A helical minibinder against a lipid-binding hydrolase

A surface that mixes aromatic rings with carboxylates poses a double problem: a partner must cover the nonpolar groups without leaving the charges stripped of water and unpaired. The site studied here, on a lipid-binding hydrolase from Flavobacteriaceae, was such a surface, built mostly from loops. All structures and outcomes below are a model's predictions, plausible but never checked by experiment.

Target sequence: MKDITKKLSFLLLGFALMSSLFSCENDDPVADPSNIVVEDITGDWWVIALEPDGETPAYGGDYVQFSTYATAANNTNFWLDDNDLWMELKAKVSLDPSTLTFSSVPDTEELYTGETVTITNGKFTKNSFTTPGSNTVVDEIQFEAEFSWDPGTVYVFKGYERTGKVADDNPHY

Starting binder, 82 residues: SELEEMRAFVSQAVPVIFDRVPGLDASLIVGVEAERDGLDYDVRIYLRRALDDAQQRSVRKKVKFSLGPGATAEVHFEVVPQ

Backbone model:
């Protein structure tokens, strides 16, 4: 009796805590996958940050996994998100779906740090890169970013679509 | 040792960082000390003069990024009497 009562109380307490966490963790509802406006450019990418010369890895870095995905509004805006893995970039950008180009408003909020970032010259290029591990033809992404913590420096970001195959994971520039 | 290699790396990186921050250059640096516990770094930069808040933010971010993914860095600035 006593042991069963404790287990039931613990279970109910855990259930209540999970309910609170779900309530606190719920962002806007996820869009219906069949109706995602930015579906064509939604995905995971291997992206490297380069110095303004477009060739030298910034800070000796390497490819980092980025994500692009719809906002809750499900319009032509999307999140450009480095998953807080390195240079701390999560920003809302606007897609031109006819040209597959994108940019942000100047000094848009960078959500990991509360600094600002300006994204310019964003572009998706279809079927333009062959992955070295599996030889899969994938899309490319590129853009430029100027961060409020480094005014006057326009970093160049270049990358390609992640395949999810073991042969292609953890690439090196 | 790994600690000596880390200290050498940080000591080389900090002057490069200073040369890239507006209003700073490597000549401001008197010395650099670094300690590490896993991915948690403690970096002390001895300076000929103080930095303003924007310069401190820029240096802190660049030091963090130079240490690689997942690193945290506590950066201390200390003005040395001339």
């Amino acid at each position: 009796m006593k042991d069963i009562t404790k287990k039931l109380s613990f279970l109910l307490l855990g259930f209540a805590l999970m309910s609170s966490l779900f309530s606190c963790e719920n962002d806007d509802p996820v869009a219906d996958p069949s109706n995602i406006v930015v579906e064509d450019i939604t995905g995971d990418w291997w992206v490297i940050a380069l110095e303004p010369d477009g060739e030298t890895p910034a800070y000796g870095g390497d490819y980092v996994q980025f994500s692009t995905y719809a906002t809750a509004a499900n319009n032509t805006n999307f999140w450009l998100d480095d998953n807080d893995l390195w240079m701390e970039l999560k920003a809302k950008v606007s897609l031109d779906p006819s040209t597959l180009t994108f940019s942000s408003v100047p000094d848009t909020e960078e959500l990991y740090t509360g600094e600002t970032v300006t994204i310019t010259n964003g572009k998706f290029t279809k079927n333009s890169f062959t992955t070295p591990g599996s030889n899969t033809v994938v899309d490319e992404i590129q853009f430029e970013a100027e961060f409020s913590w480094d005014p006057g420096t326009v970093y160049v970001f270049k990358g390609y679509e992640r395949t999810g195959k073991v042969a292609d994971d953890n690439p090196h520039y | 040792s790994e600690l000596e290699e880390m200290r050498a790396f940080v000591s080389q990186a900090v002057p490069v960082i200073f040369d890239r921050v507006p209003g700073l250059d490597a000549s401001l640096i008197v010395g650099v000390e670094a300690e590490r516990d896993g991915l948690d770094y403690d970096v002390r930069i001895y300076l000929r003069r103080a930095l303003d808040d924007a310069q401190q933010r820029s240096v802190r971010k660049k030091v963090k990024f130079s240490l690689g993914p997942g690193a945290t860095a506590e950066v201390h600035f200390e003005v040395v009497p001339q």

The binder's second helix supplied most of the starting interface. Its F65 lay against target Y59, W86, M87, E88 and W149, while R57, K61, K62 and K64 paired with target carboxylates, as did R20 from the first helix. Each mutant was made from, and compared with, the best binder so far, called the working design.

Mutant 1. The K61M/F65Y variant, altered in the second helix, was predicted to bind better. M61 gave up the lysine's salt bridge to target E88 and rested against target T113 and W149. Y65 kept the aromatic contacts and hydrogen-bonded to target E88, perhaps compensating that carboxylate for its lost partner. Both substitutions were carried forward.

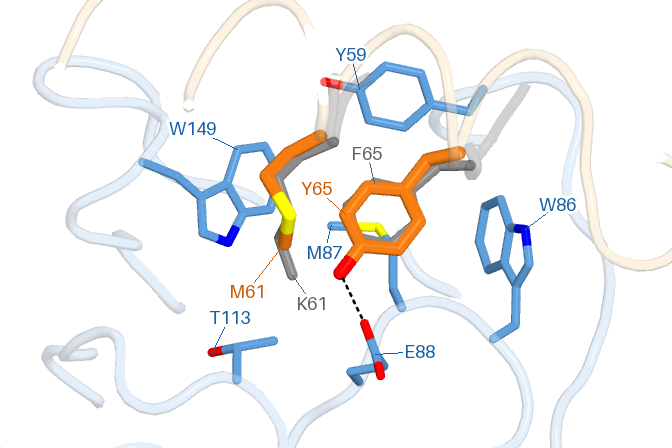
K61M and F65Y beside target Y59, W86, E88, T113 and W149, with old side chains gray, new ones orange and target residues blue. Dashes in these pictures mark polar contacts in a single prediction; the discussion ignores those that don't recur across predictions.

Mutant 2. With S58Y and G68T, the binder was expected to hold far less tightly, and no reliable pose emerged. S58, in the second helix, had hydrogen-bonded to the backbone of target W149, while loop residue G68 had grazed target W86. Either position may have lacked room for a larger residue.

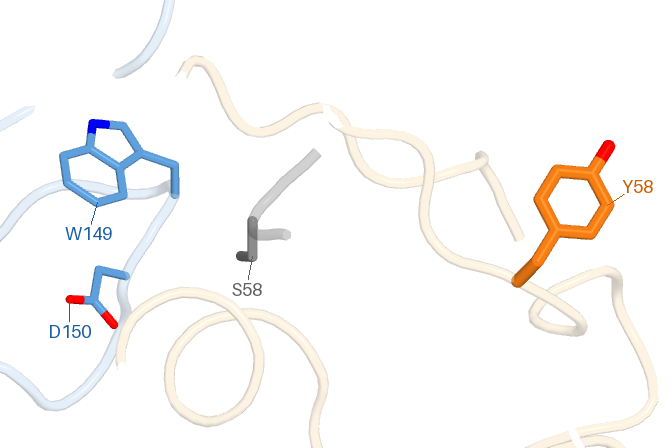
S58Y, overlaid on the earlier pose, near target W149 and D150.

Mutant 3. The computed affinity of R20N/K64H came out far behind. N20 lost the salt bridge to target E51, and H64 touched target E88 without pairing charges. The pose shifted, and binder Y65 lost its hydrogen bond to target E88. Removing positive charges from an acidic site was a likely cause.

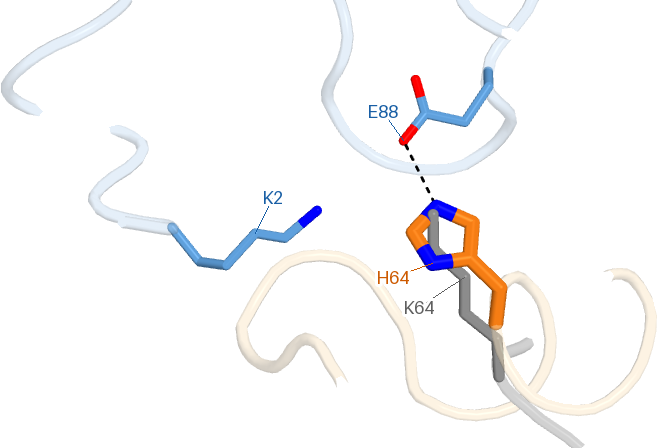
K64H with target K2 and E88.

Mutant 4. What Q12E and Y65L did to predicted binding was improve it. L65 kept hold of target Y59, W86, M87 and W149, and its backbone hydrogen-bonded to target W86. In a shifted pose, binder M61 and K64 settled against target E88, and P69 against target W86. The smaller leucine may have let the helix seat better, although an indirect contribution from E12, outside the interface, could not be excluded. Both substitutions were kept.

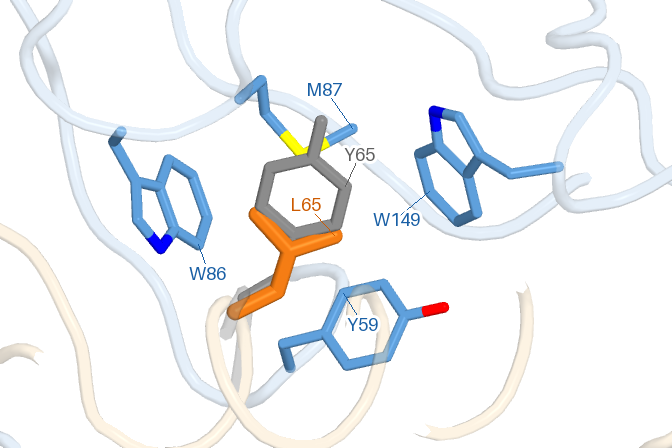
Y65L among target Y59, W86, M87 and W149, with the old binder overlaid on the new pose.

Mutant 5. The modelled outcome of E2Q/K62Y was a large loss of binding, with no dependable placement. Binder E2 had made no lasting contact, whereas K62 had hydrogen-bonded to target Y59 and paired with target D150. The rigid ring at 62 was therefore the likelier culprit.

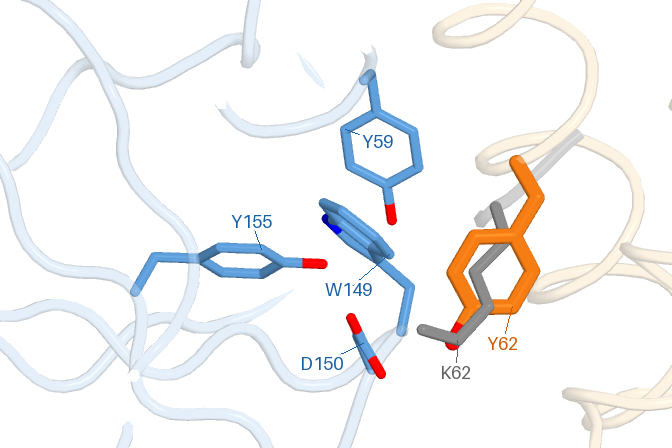
K62Y near target Y59, W149, D150 and Y155.

Mutant 6. P15S and K62M left the predicted hold tighter. Binder position 15 made no steady contact before or after. M62 exchanged the lysine's polar bonds for packing against target Y59, W149 and D150. As the pose shifted, binder R20 gained a salt bridge to target D150 and a hydrogen bond to target Y155. Methionine apparently covered the rings while arginine took over the carboxylate. Both substitutions entered the working design.

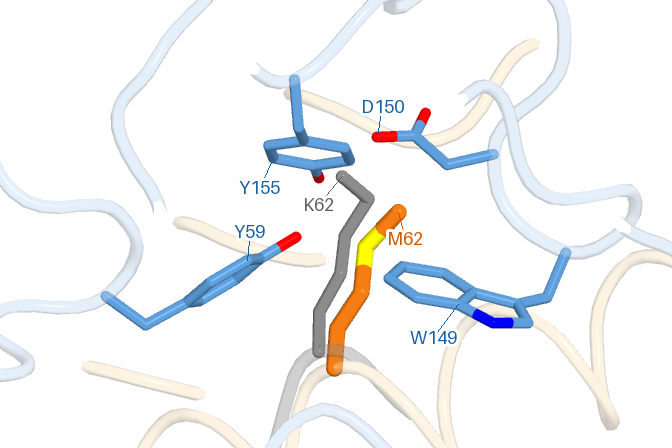
K62M near target Y59, W149, D150 and Y155.

Mutant 7. The R57H/G68D variant was predicted to bind far worse. H57 replaced a salt bridge to target E115 with a hydrogen bond and packing. D68 found no partner, binder P69 left target W86, and M61 left target E88. Replacing the flexible glycine may have disturbed the loop, and the added acid may have been unwelcome.

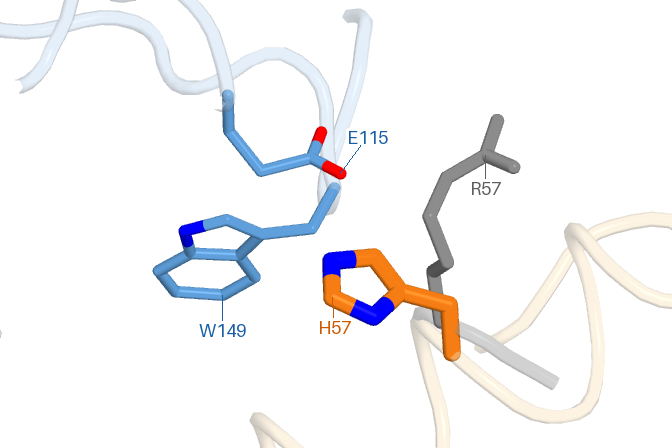
R57H beside target E115 and W149.

Mutant 8. With R48K and Q56E, the binder was expected to hold about as tightly. Neither position, in a loop and the second helix respectively, steadily engaged the target before or after. The working design stood.

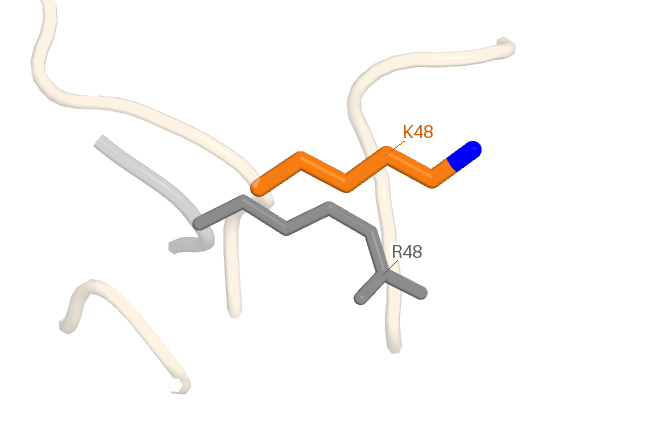
R48K, with no target residue near enough to draw.

Mutant 9. The computed affinity of R20L/K64M fell far behind, and the complex had no convincing arrangement. R20 had linked target E51, D150 and Y155, while K64 had bonded to target E88 and the backbone of target W86. Nonpolar side chains could reproduce neither set of polar bonds.

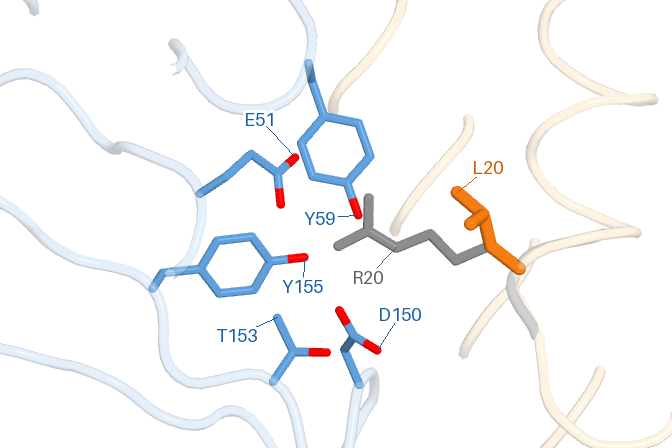
R20L, overlaid on the earlier pose, near target E51, D150 and Y155.

Mutant 10. R57E and P69R did essentially nothing to predicted binding and were not retained. E57 placed a like charge beside target E115, while R69 traded proline's contact with target W86 for a hydrogen bond to the backbone of target Y63. Either that bond offset the repulsion, or the original salt bridge mattered little.

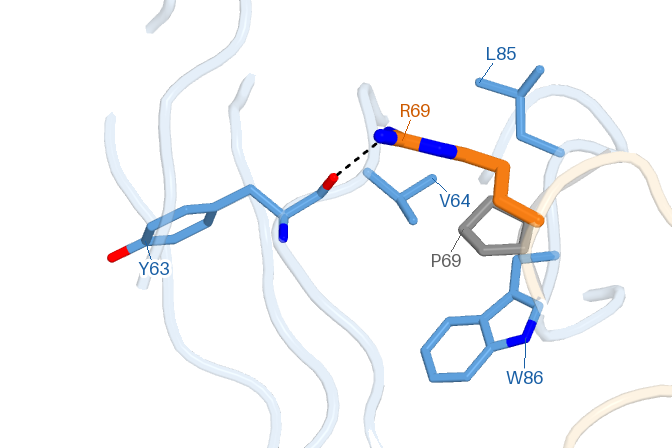
P69R with target Y63, V64, L85 and W86.

Mutant 11. The modelled outcome of R20E/G70I was a large loss of binding. E20 lost all the arginine's partners, presumably repelled by target E51 and D150. In the loop, I70 only brushed target L85, with which glycine had shared a backbone-to-backbone hydrogen bond.

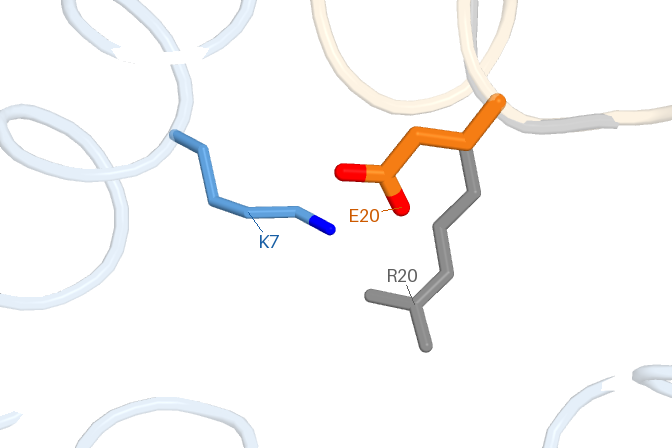
R20E and target K7, with the old binder overlaid on the new pose.

Mutant 12. L65F and G70L left the predicted hold looser. F65 kept the leucine's neighbours, and L70 leaned on target L85. However, binder positions 64 and 65 lost their hydrogen bonds to target W86, and position 70 lost its bond to target L85. The extra nonpolar contact apparently failed to repay those losses.

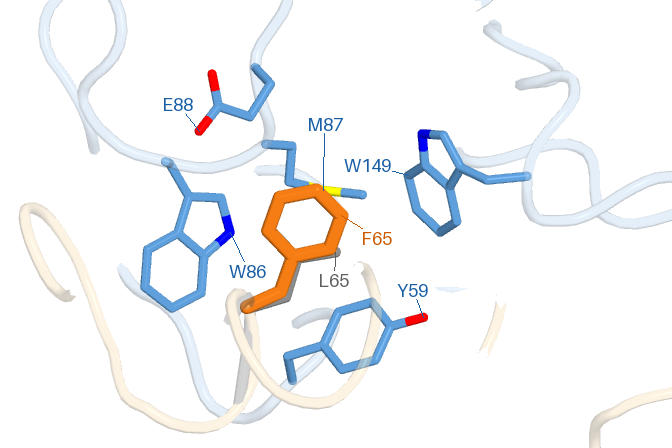
L65F among target Y59, W86, M87, E88 and W149.

Mutant 13. The M62F/L65F variant was predicted to bind far worse. Both rings retained their predecessors' partners, and binder M61 gained target T113, so the contacts did not explain the result.

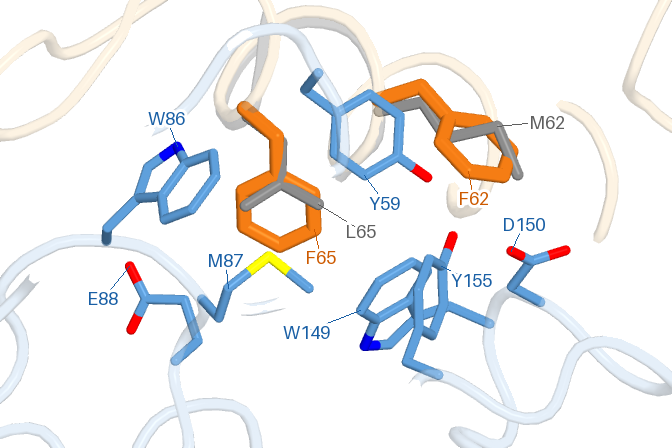
M62F and L65F with target Y59, W86, M87, W149 and D150.

Mutant 14. With R20L and R57E, the binder was expected to hold far less tightly and could not be placed reliably. The arginines had paired with target E51, D150 and E115. Because R57E had been tolerated alongside P69R, the loss of R20 seemed the stronger explanation.

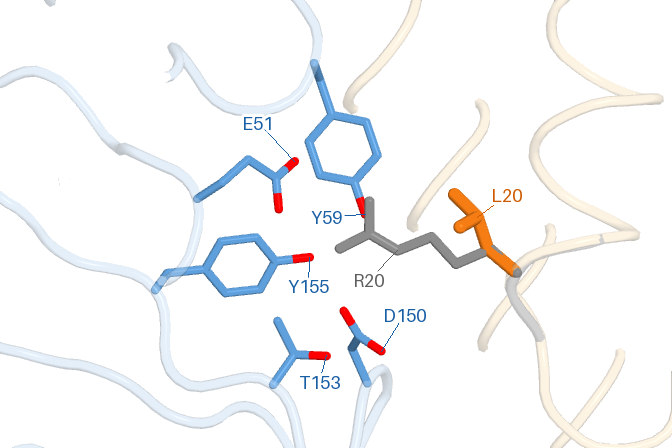
R20L, superimposed on the earlier pose, beside target E51, Y59, D150 and Y155.

Mutant 15. The computed affinity of R20Y/S66R came out far behind, without a trustworthy pose. Tyrosine lacked the charge that R20 had offered target E51 and D150. Binder S66 had only skimmed target Y59, and an arginine there may have crowded the interface.

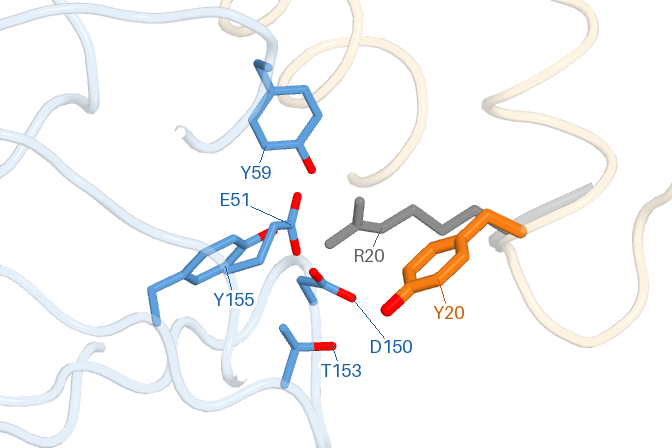
R20Y, overlaid on the earlier pose, near target E51, D150 and Y155.

Mutant 16. What S58F and K64L did to predicted binding was reduce it sharply, leaving the pose uncertain. The substitutions removed hydrogen-bond donors to the backbones of target W149 and W86, along with the charge facing target E88. Greater hydrophobicity was apparently no replacement, even beside tryptophans.

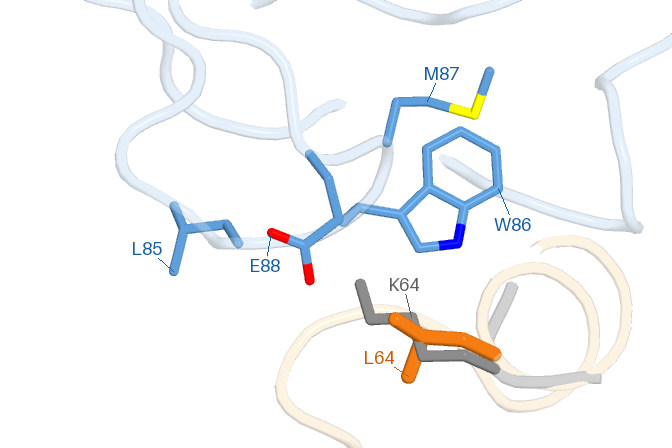
K64L, overlaid on the earlier pose, near target L85, W86, M87 and E88.

Mutant 17. The modelled outcome of R20Y/R57N was a large loss of binding, with no well-defined complex. Neutral residues could not sustain the arginines' salt bridges to target E51, D150 and E115. The result matched every other replacement of R20, although none was tested alone.

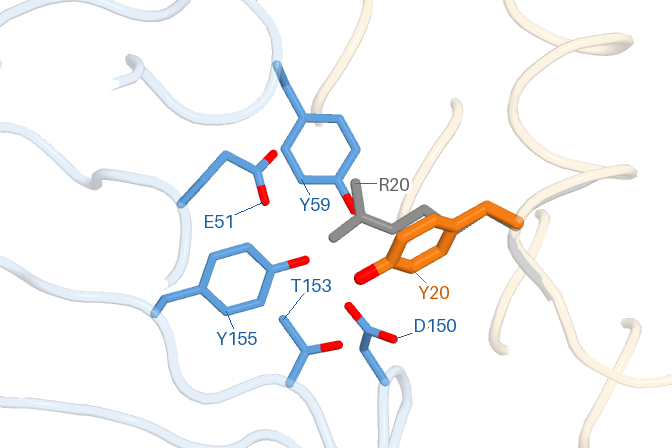
R20Y, superimposed on the earlier pose, beside target E51, Y59, D150 and Y155.

The best design was mutant 6, which differed from the start by Q12E, P15S, K61M, K62M and F65L. It was predicted to bind far better than the starting binder, through a confidently modelled interface.

Final sequence: SELEEMRAFVSEAVSVIFDRVPGLDASLIVGVEAERDGLDYDVRIYLRRALDDAQQRSVRMMVKLSLGPGATAEVHFEVVPQ

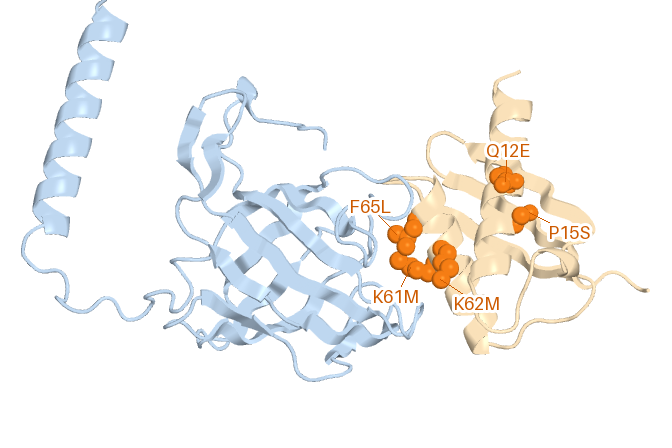
The final complex, with the target pale blue, the binder pale orange and side chains that differ from the start as orange spheres.

For this target, the predictions favored a flexible, nonaromatic core on the binder's second helix: methionines at 61 and 62 and leucine at 65, together covering target Y59, W86, M87 and W149. Around it they favored polar partners, chiefly arginine at 20 for target E51, D150 and Y155, with lysine at 64 for target E88 and a small serine at 58 for the backbone of target W149. Glycines at binder 68 and 70 seemed to suit the loop, while the need for arginine at 57 was less clear. Although paired substitutions left individual contributions uncertain, the predictions argued against aromatic rings at 58 and 62, a return to phenylalanine at 65, larger residues in place of those glycines, and loss of positive charge at 20 or 64.